Antibody design against a CRS1/YhbY domain protein

The target is a CRS1/YhbY domain protein from Candidatus Kinetoplastibacterium, or possibly one domain of it. Its site spans several helices and the adjoining strands and loops, mixing hydrophobic patches with polar, charged surface.

Target sequence: MYNTKNTETKNQKHNKLKITSHKLKPIVTISYKGFTLPVHKEIDVALKAHELIKIKINKKEKIEREEIINKICNDLNCTLIKSIGRIIVIYRENIE

Starting antibody Fv: VH: QVQLQQSGAELVRPGTSVKISCKASGYILIDMQLGWVKQRPGHGLEWIGDIFTFSGKTNYNEKFKGKATLTADTSSSTAYMQLSSLTSEDSAVYFCATNHNGKMYWGQGTTLTVSS VL: DIQMTQSSSSFSVSLGDRTTITCKASEDIDYFLAWFQQKPGNAPRLLISGISNLQTGVPSRFSGSGSGKDYTLSITSLQTEDVATYYCQQRYKSSKTFGGGTKLEIK

Binder residues are marked HC (heavy chain) or LC (light chain), and unmarked residues belong to the target. Numbering is sequential along each chain. All structures and effects on binding are computed, not measured.

Initially, the heavy chain covers the N-terminal helix around His14 and reaches Cys73, Asn77 and the C-terminal tail. The light chain meets the patch from Phe35 to His40, and LC Arg91 forms a salt bridge with Asp75. Each variant is built on and compared with the template, the best design so far.

The first variant is HC Ile28Leu + HC Gly102Phe + LC Tyr31Leu. HC Ile28 rests against Lys10, and HC Gly102 grazes Asn77 and Arg92. LC Tyr31 lies against Phe35, Thr36, Leu37 and His40, hydrogen-bonding to the backbone of the first two. The variant comes out behind in the prediction, with no reliable pose. Losing a broad ring and crowding a glycine position are both plausible causes.

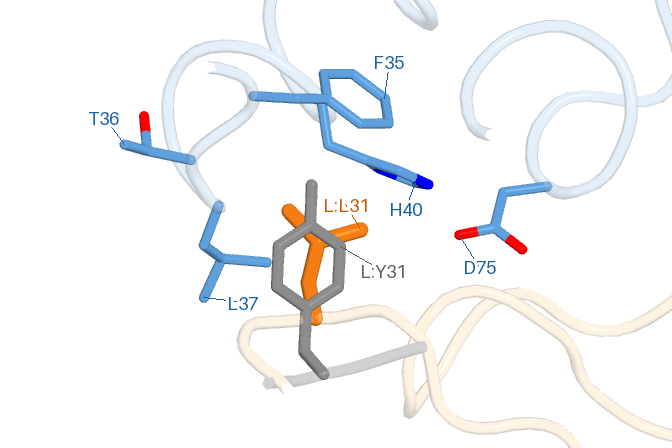
LC Tyr31Leu near Phe35, Leu37 and His40, with the old side chain gray, the new one orange and target residues blue. Dashes in these pictures mark polar contacts in a single prediction; the text goes by what most predictions agree on, which may be fewer bonds.

HC Ile28Phe + HC Gly102Tyr changes the same Lys10 contact and CDR-H3 glycine, leaving the light chain alone. It underperforms in silico, and its placement is uncertain. The loop may have no room for a ring beside Asn77, though the replacement at HC 28 could also contribute.

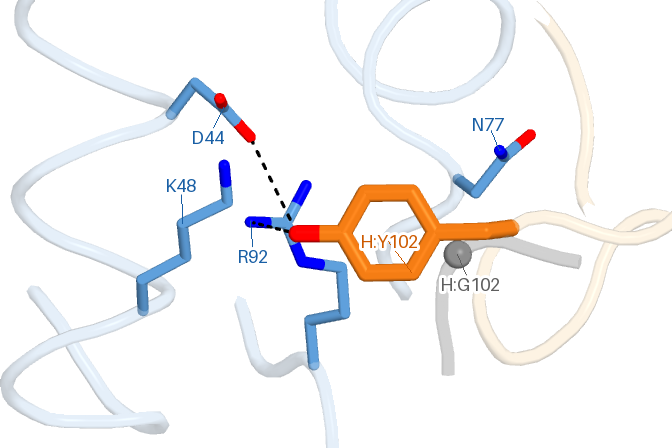
HC Gly102Tyr near Asn77 and Arg92.

LC Tyr31Lys + LC Ser49Ile + LC Gly50Leu replaces the ring on the Phe35 patch, a serine skimming Asp75 and a glycine with no stable contact. The prediction puts it behind, without a dependable pose. Lysine is probably a poor substitute for a flat ring, and hydrophobic bulk may be unwelcome near the carboxylate.

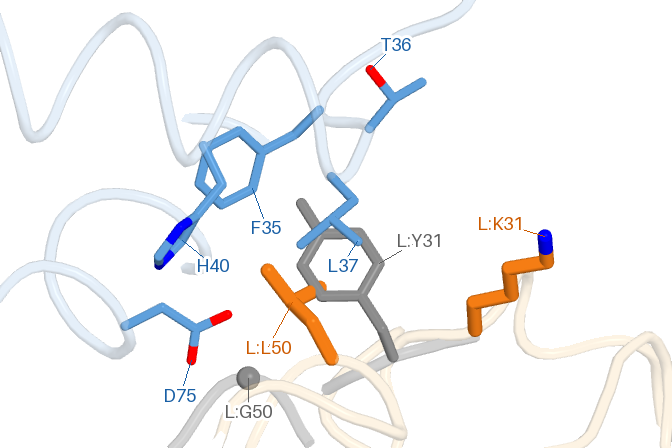
LC Tyr31Lys + LC Gly50Leu near Phe35, His40 and Asp75.

LC Tyr31Trp + LC Tyr92Trp enlarges the ring on that patch and another that brushes Lys71 from CDR-L3. The result is about level with the template, which stays. LC Trp31 covers the same residues without the hydrogen bonds, while LC Trp92 makes a backbone hydrogen bond to Lys71. Bonds to Asn77 also appear from HC Gly102 and LC Gln55. Aromatic coverage may matter more at LC 31 than the hydroxyl does.

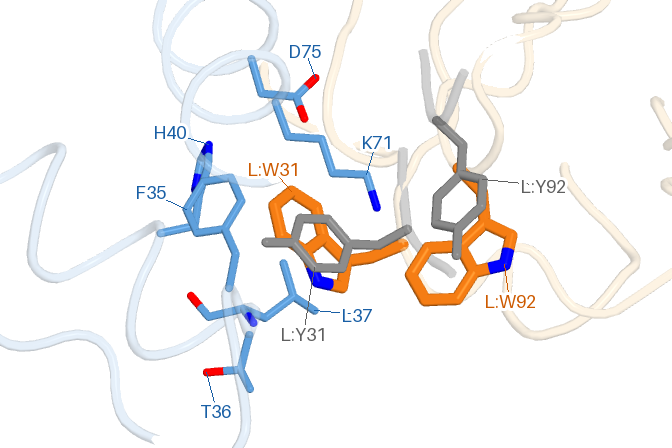
LC Tyr31Trp + LC Tyr92Trp near Phe35, Leu37, His40 and Lys71.

In HC Phe52Asn + HC Phe54Met + LC Gln55Phe, the first ring originally touches Cys73, the second touches Asn11 and His14, and the glutamine just reaches Asn77. This variant underperforms in silico and cannot be placed with confidence. It may miss the hydrophobic cover over Cys73 or the amide beside Asn77.

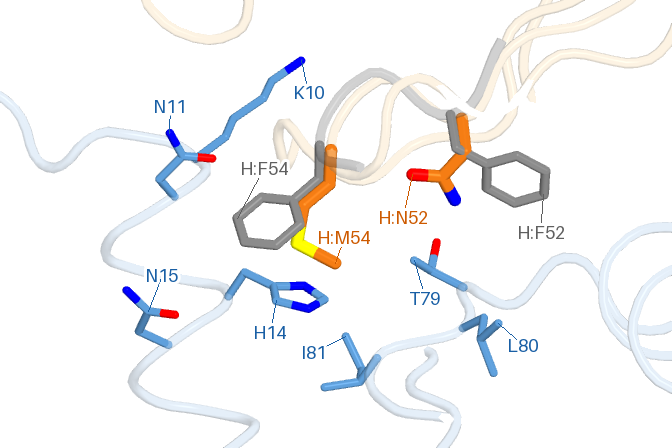
HC Phe52Asn + HC Phe54Met, laid onto the earlier design's pose, near Asn11, His14 and Leu80.

Next is HC Leu29Met + LC Phe32Leu. HC Leu29 has only glancing contact with Lys10, Lys13 and Glu93, whereas LC Phe32 sits against Phe35 and Lys71. The pair comes out behind in the prediction, with no trustworthy pose. I suspect the lost ring, which suits both an aromatic neighbor and a lysine's aliphatic stem, but neither replacement is tested alone.

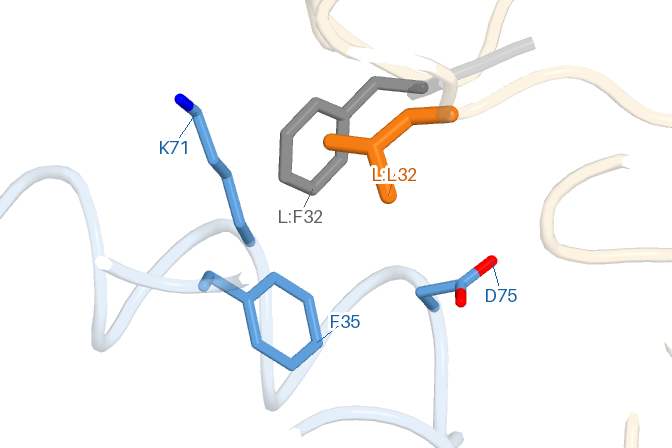
LC Phe32Leu near Phe35, Lys71 and Asp75.

HC Tyr27Thr + HC Asp31Asn + LC Ser49Leu alters a contact with Ile95 and marginal ones with Thr79 and Asp75, respectively. In silico it underperforms, leaving no settled pose to inspect. Threonine may be too short to reach Ile95, and this is another setback involving a larger hydrophobic residue at LC 49.

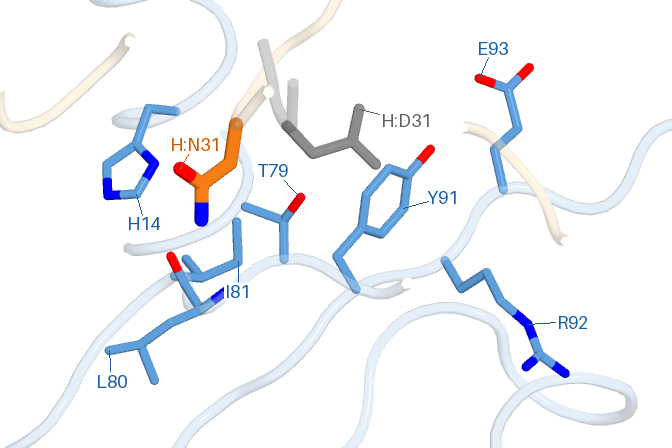
HC Asp31Asn, laid onto the earlier design's pose, near His14, Thr79 and Leu80.

LC Tyr31Lys + LC Tyr92Ser removes the rings that cover the Phe35 patch and brush Lys71. It comes out behind in the prediction, again without a reliable pose. Tryptophans are tolerated at this same pair of positions, suggesting that at least one needs a broad, ring-shaped side chain.

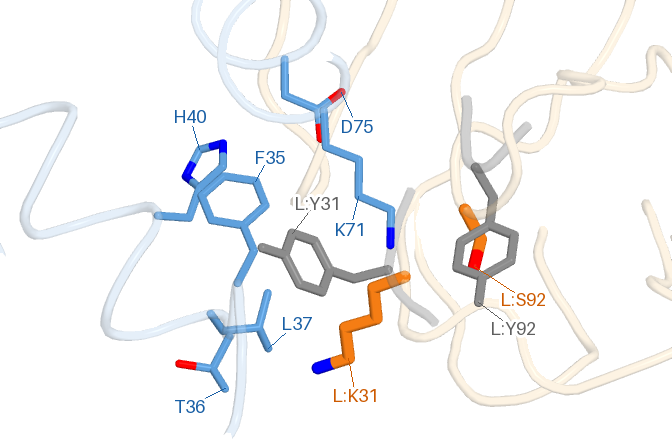
LC Tyr31Lys + LC Tyr92Ser near Phe35, His40 and Lys71.

HC Gly102Leu + LC Tyr31Val revisits the glycine near Asn77 and the tyrosine over Phe35. The combination underperforms in silico, and its pose is unresolved. Every variant that enlarges HC 102 or leaves LC 31 without a ring has now lost ground, although always with other replacements present.

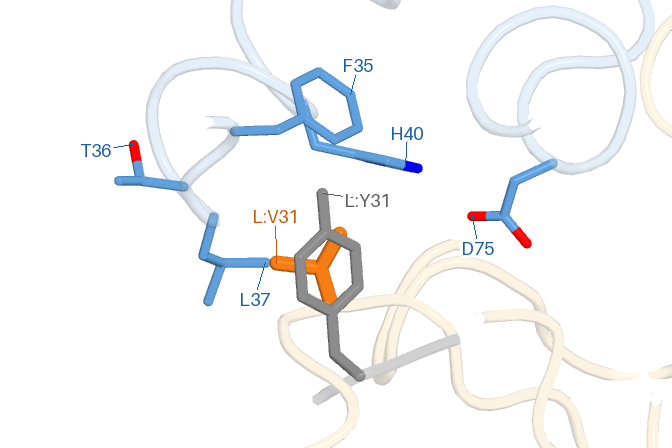
LC Tyr31Val near Phe35, Leu37 and His40.

HC Asp31Pro + HC Lys57Arg + HC His100Ala changes an aspartate that grazes Thr79 and two residues with no lasting target contact. It comes out far ahead in the prediction and becomes the template. HC Arg57 forms a salt bridge with Glu66, HC Ala100 lightly touches Asn77 and Thr79, and HC Pro31 has no consistent partner. CDR-H1 also shifts, with HC Leu29 engaging Lys13, His14 and Tyr91 as HC Ile30 lets go of the N-terminal helix. The salt bridge, a stiffer CDR-H1 and less bulk in CDR-H3 could each help, but their shares cannot be separated.

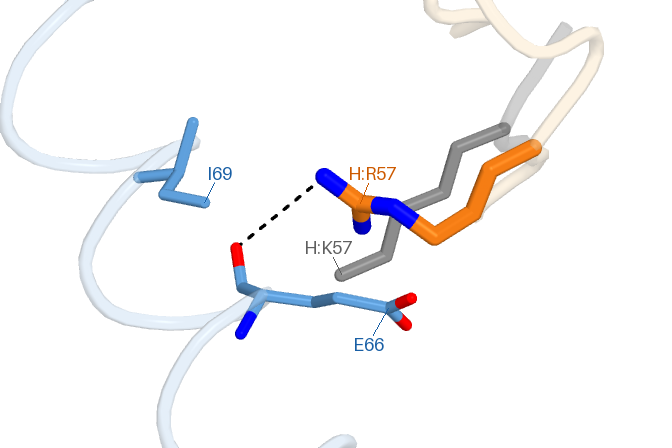
HC Lys57Arg near Glu66 and Ile69, with the old binder laid onto the new pose.

On this template, HC Ile28Tyr + HC Phe54Tyr + HC Ala100Gly replaces a faint contact with Lys13, a ring against His14 and the methyl near Asn77 and Thr79. The prediction is essentially unchanged, so the template stands. HC Tyr28 settles against Lys13, HC Tyr54 meets Leu80, and HC Gly100 remains marginal. Gains may be offset by losses, including the hydrogen bond from HC Asp50 to Asn70. That HC 28 accepts a ring here points toward HC 102 in the earlier setbacks.

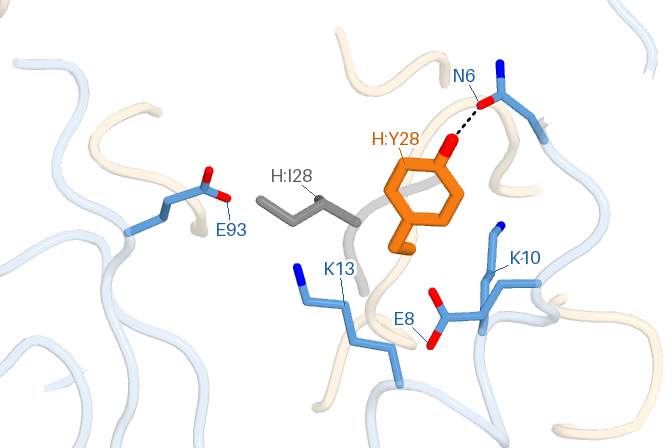
HC Ile28Tyr near Lys10, Lys13 and Glu93.

HC Ser55Leu + LC Tyr31Phe pairs a CDR-H2 serine that has no regular partner with the tyrosine now bonded to the Phe35 backbone and lying against Thr36, Leu37 and His40. It outperforms the template in silico and takes its place. HC Leu55 nestles against Glu66, Ile69 and Leu80, while LC Phe31 covers its patch without a hydroxyl. HC Pro31 and HC Phe54 also gain contact with Leu80, though HC Leu29 loses its recent partners. Burying the hydrophobic surface around Leu80 is a likely benefit, but it is not isolated.

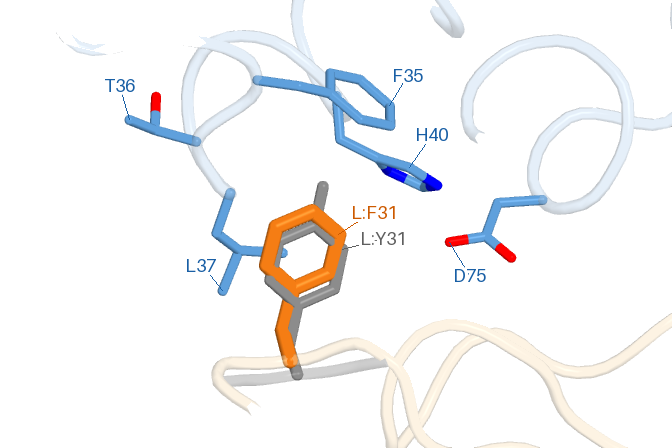
LC Tyr31Phe near Phe35, Thr36, Leu37 and His40.

HC Gln33Asn + HC Leu34Ile shortens a glutamine that skims Cys73 and Asn74 and changes a leucine with no persistent contact. The variant comes out neither ahead nor behind, and is not kept. HC Asn33 hydrogen-bonds to Asn74, HC Ile34 stays uninvolved, and HC Tyr27 bonds to Glu93. These exposed bonds may do little more than replace bonds to water.

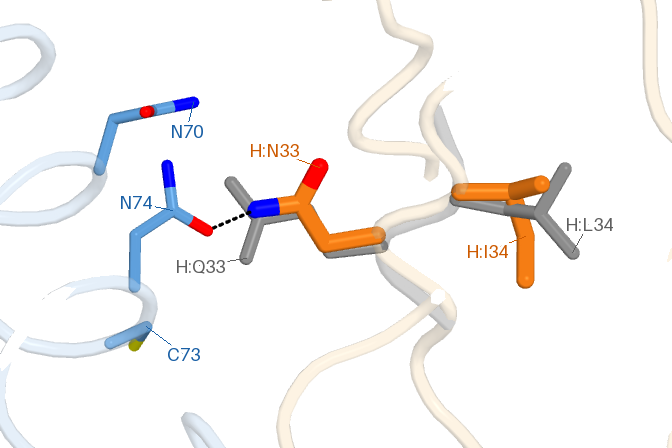
HC Gln33Asn + HC Leu34Ile near Asn70, Cys73 and Asn74.

Then comes HC Asn99Tyr + HC Ala100Leu + LC Asn53Gly. HC Asn99 fits against Asn74 and Asn77, hydrogen-bonding to the former's backbone and to the latter. HC Ala100 lies beside Asn77 and Thr79, and LC Asn53 grazes His40. The variant falls far behind in the prediction. HC Tyr99 still touches Asn77 but makes neither bond, and the other new residues find no regular partner. Contacts around Ile69, Leu80 and Ser83 go too. The likeliest reading is that this polar spot needs a compact amide and tolerates little bulk.

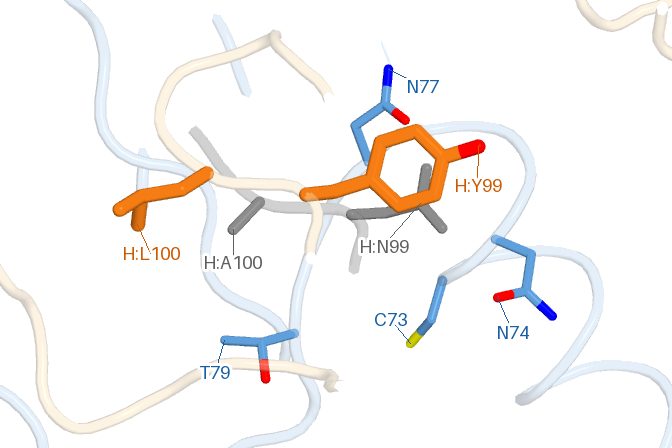
HC Asn99Tyr + HC Ala100Leu near Asn74, Asn77 and Thr79.

HC Phe54Leu + HC Gly56Arg changes a ring now lying along the strand from Leu80 to Ser83 and a glycine with no sustained contact. It comes out ahead in the prediction and is adopted as the template. HC Leu54 retains Leu80, Ile81 and Lys82, while HC Arg56 has no fixed partner. HC Leu29 gains Lys13, Leu17 and Thr79, as HC Pro31 and HC Phe52 release Leu80. A smaller side chain may let the loops reseat, but the contacts do not clearly explain the gain.

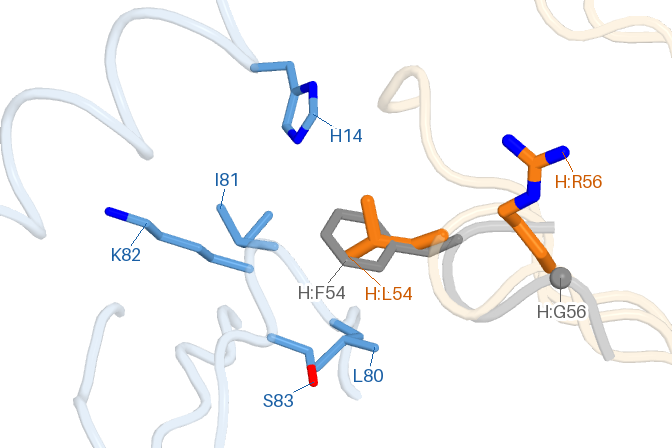
HC Phe54Leu + HC Gly56Arg near Leu80, Ile81 and Lys82.

HC Ala100Thr + LC Tyr92Phe alters the alanine beside Asn77 and Thr79 and a tyrosine that makes a backbone hydrogen bond to Lys71. In silico it roughly ties with the template, which is retained. HC Thr100 bonds to Thr79, LC Phe92 preserves the backbone bond, and HC Asn101 loses Ile95. HC 100 seems to accept various small residues, and the LC 92 hydroxyl looks dispensable.

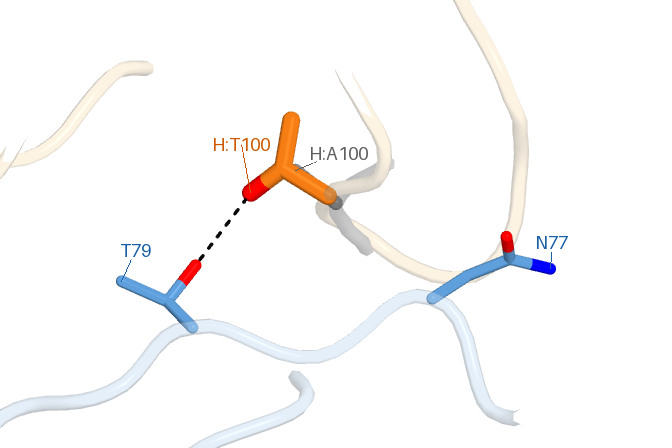
HC Ala100Thr near Asn77 and Thr79.

The best design overall therefore carries HC Asp31Pro + HC Phe54Leu + HC Ser55Leu + HC Gly56Arg + HC Lys57Arg + HC His100Ala + LC Tyr31Phe. It comes out far ahead of the start in the prediction, with a confidently modelled interface.

Final sequence: VH: QVQLQQSGAELVRPGTSVKISCKASGYILIPMQLGWVKQRPGHGLEWIGDIFTLLRRTNYNEKFKGKATLTADTSSSTAYMQLSSLTSEDSAVYFCATNANGKMYWGQGTTLTVSS VL: DIQMTQSSSSFSVSLGDRTTITCKASEDIDFFLAWFQQKPGNAPRLLISGISNLQTGVPSRFSGSGSGKDYTLSITSLQTEDVATYYCQQRYKSSKTFGGGTKLEIK

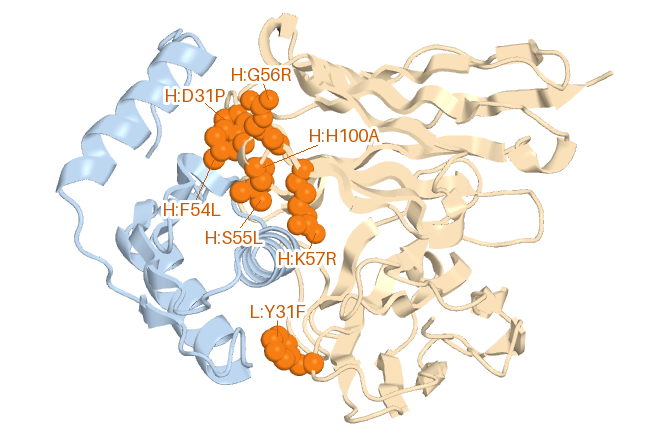
The whole final complex, with the target pale blue, the binder pale orange and side chains that differ from the start as orange spheres.

For this target, the predictions favor hydrophobic cover on either side of a polar center. Aromatic rings suit LC 31 and LC 32 over the Phe35 patch. On the other side, leucines at HC 54 and HC 55 cover the Leu80 region, HC Phe52 covers Cys73, and HC Arg57 pairs with Glu66. HC Leu29, HC Ile30 and HC Pro31 present nonpolar surface to the N-terminal helix.

In the center, the predictions favor hydrogen bonds and a close fit: HC Asn99 against Asn74 and Asn77, a small residue at HC 100, and glycine at HC 102, where the backbone bonds to Asn77. LC Gln55 also bonds to Asn77, LC Arg91 pairs with Asp75, and HC Asp50 and LC Lys96 bond to Asn70. The changes to avoid appear to be bulk at HC 99, HC 100 or HC 102, larger hydrophobic residues at LC 49, and loss of the light-chain rings. Because every variant combines replacements, these preferences remain inferences.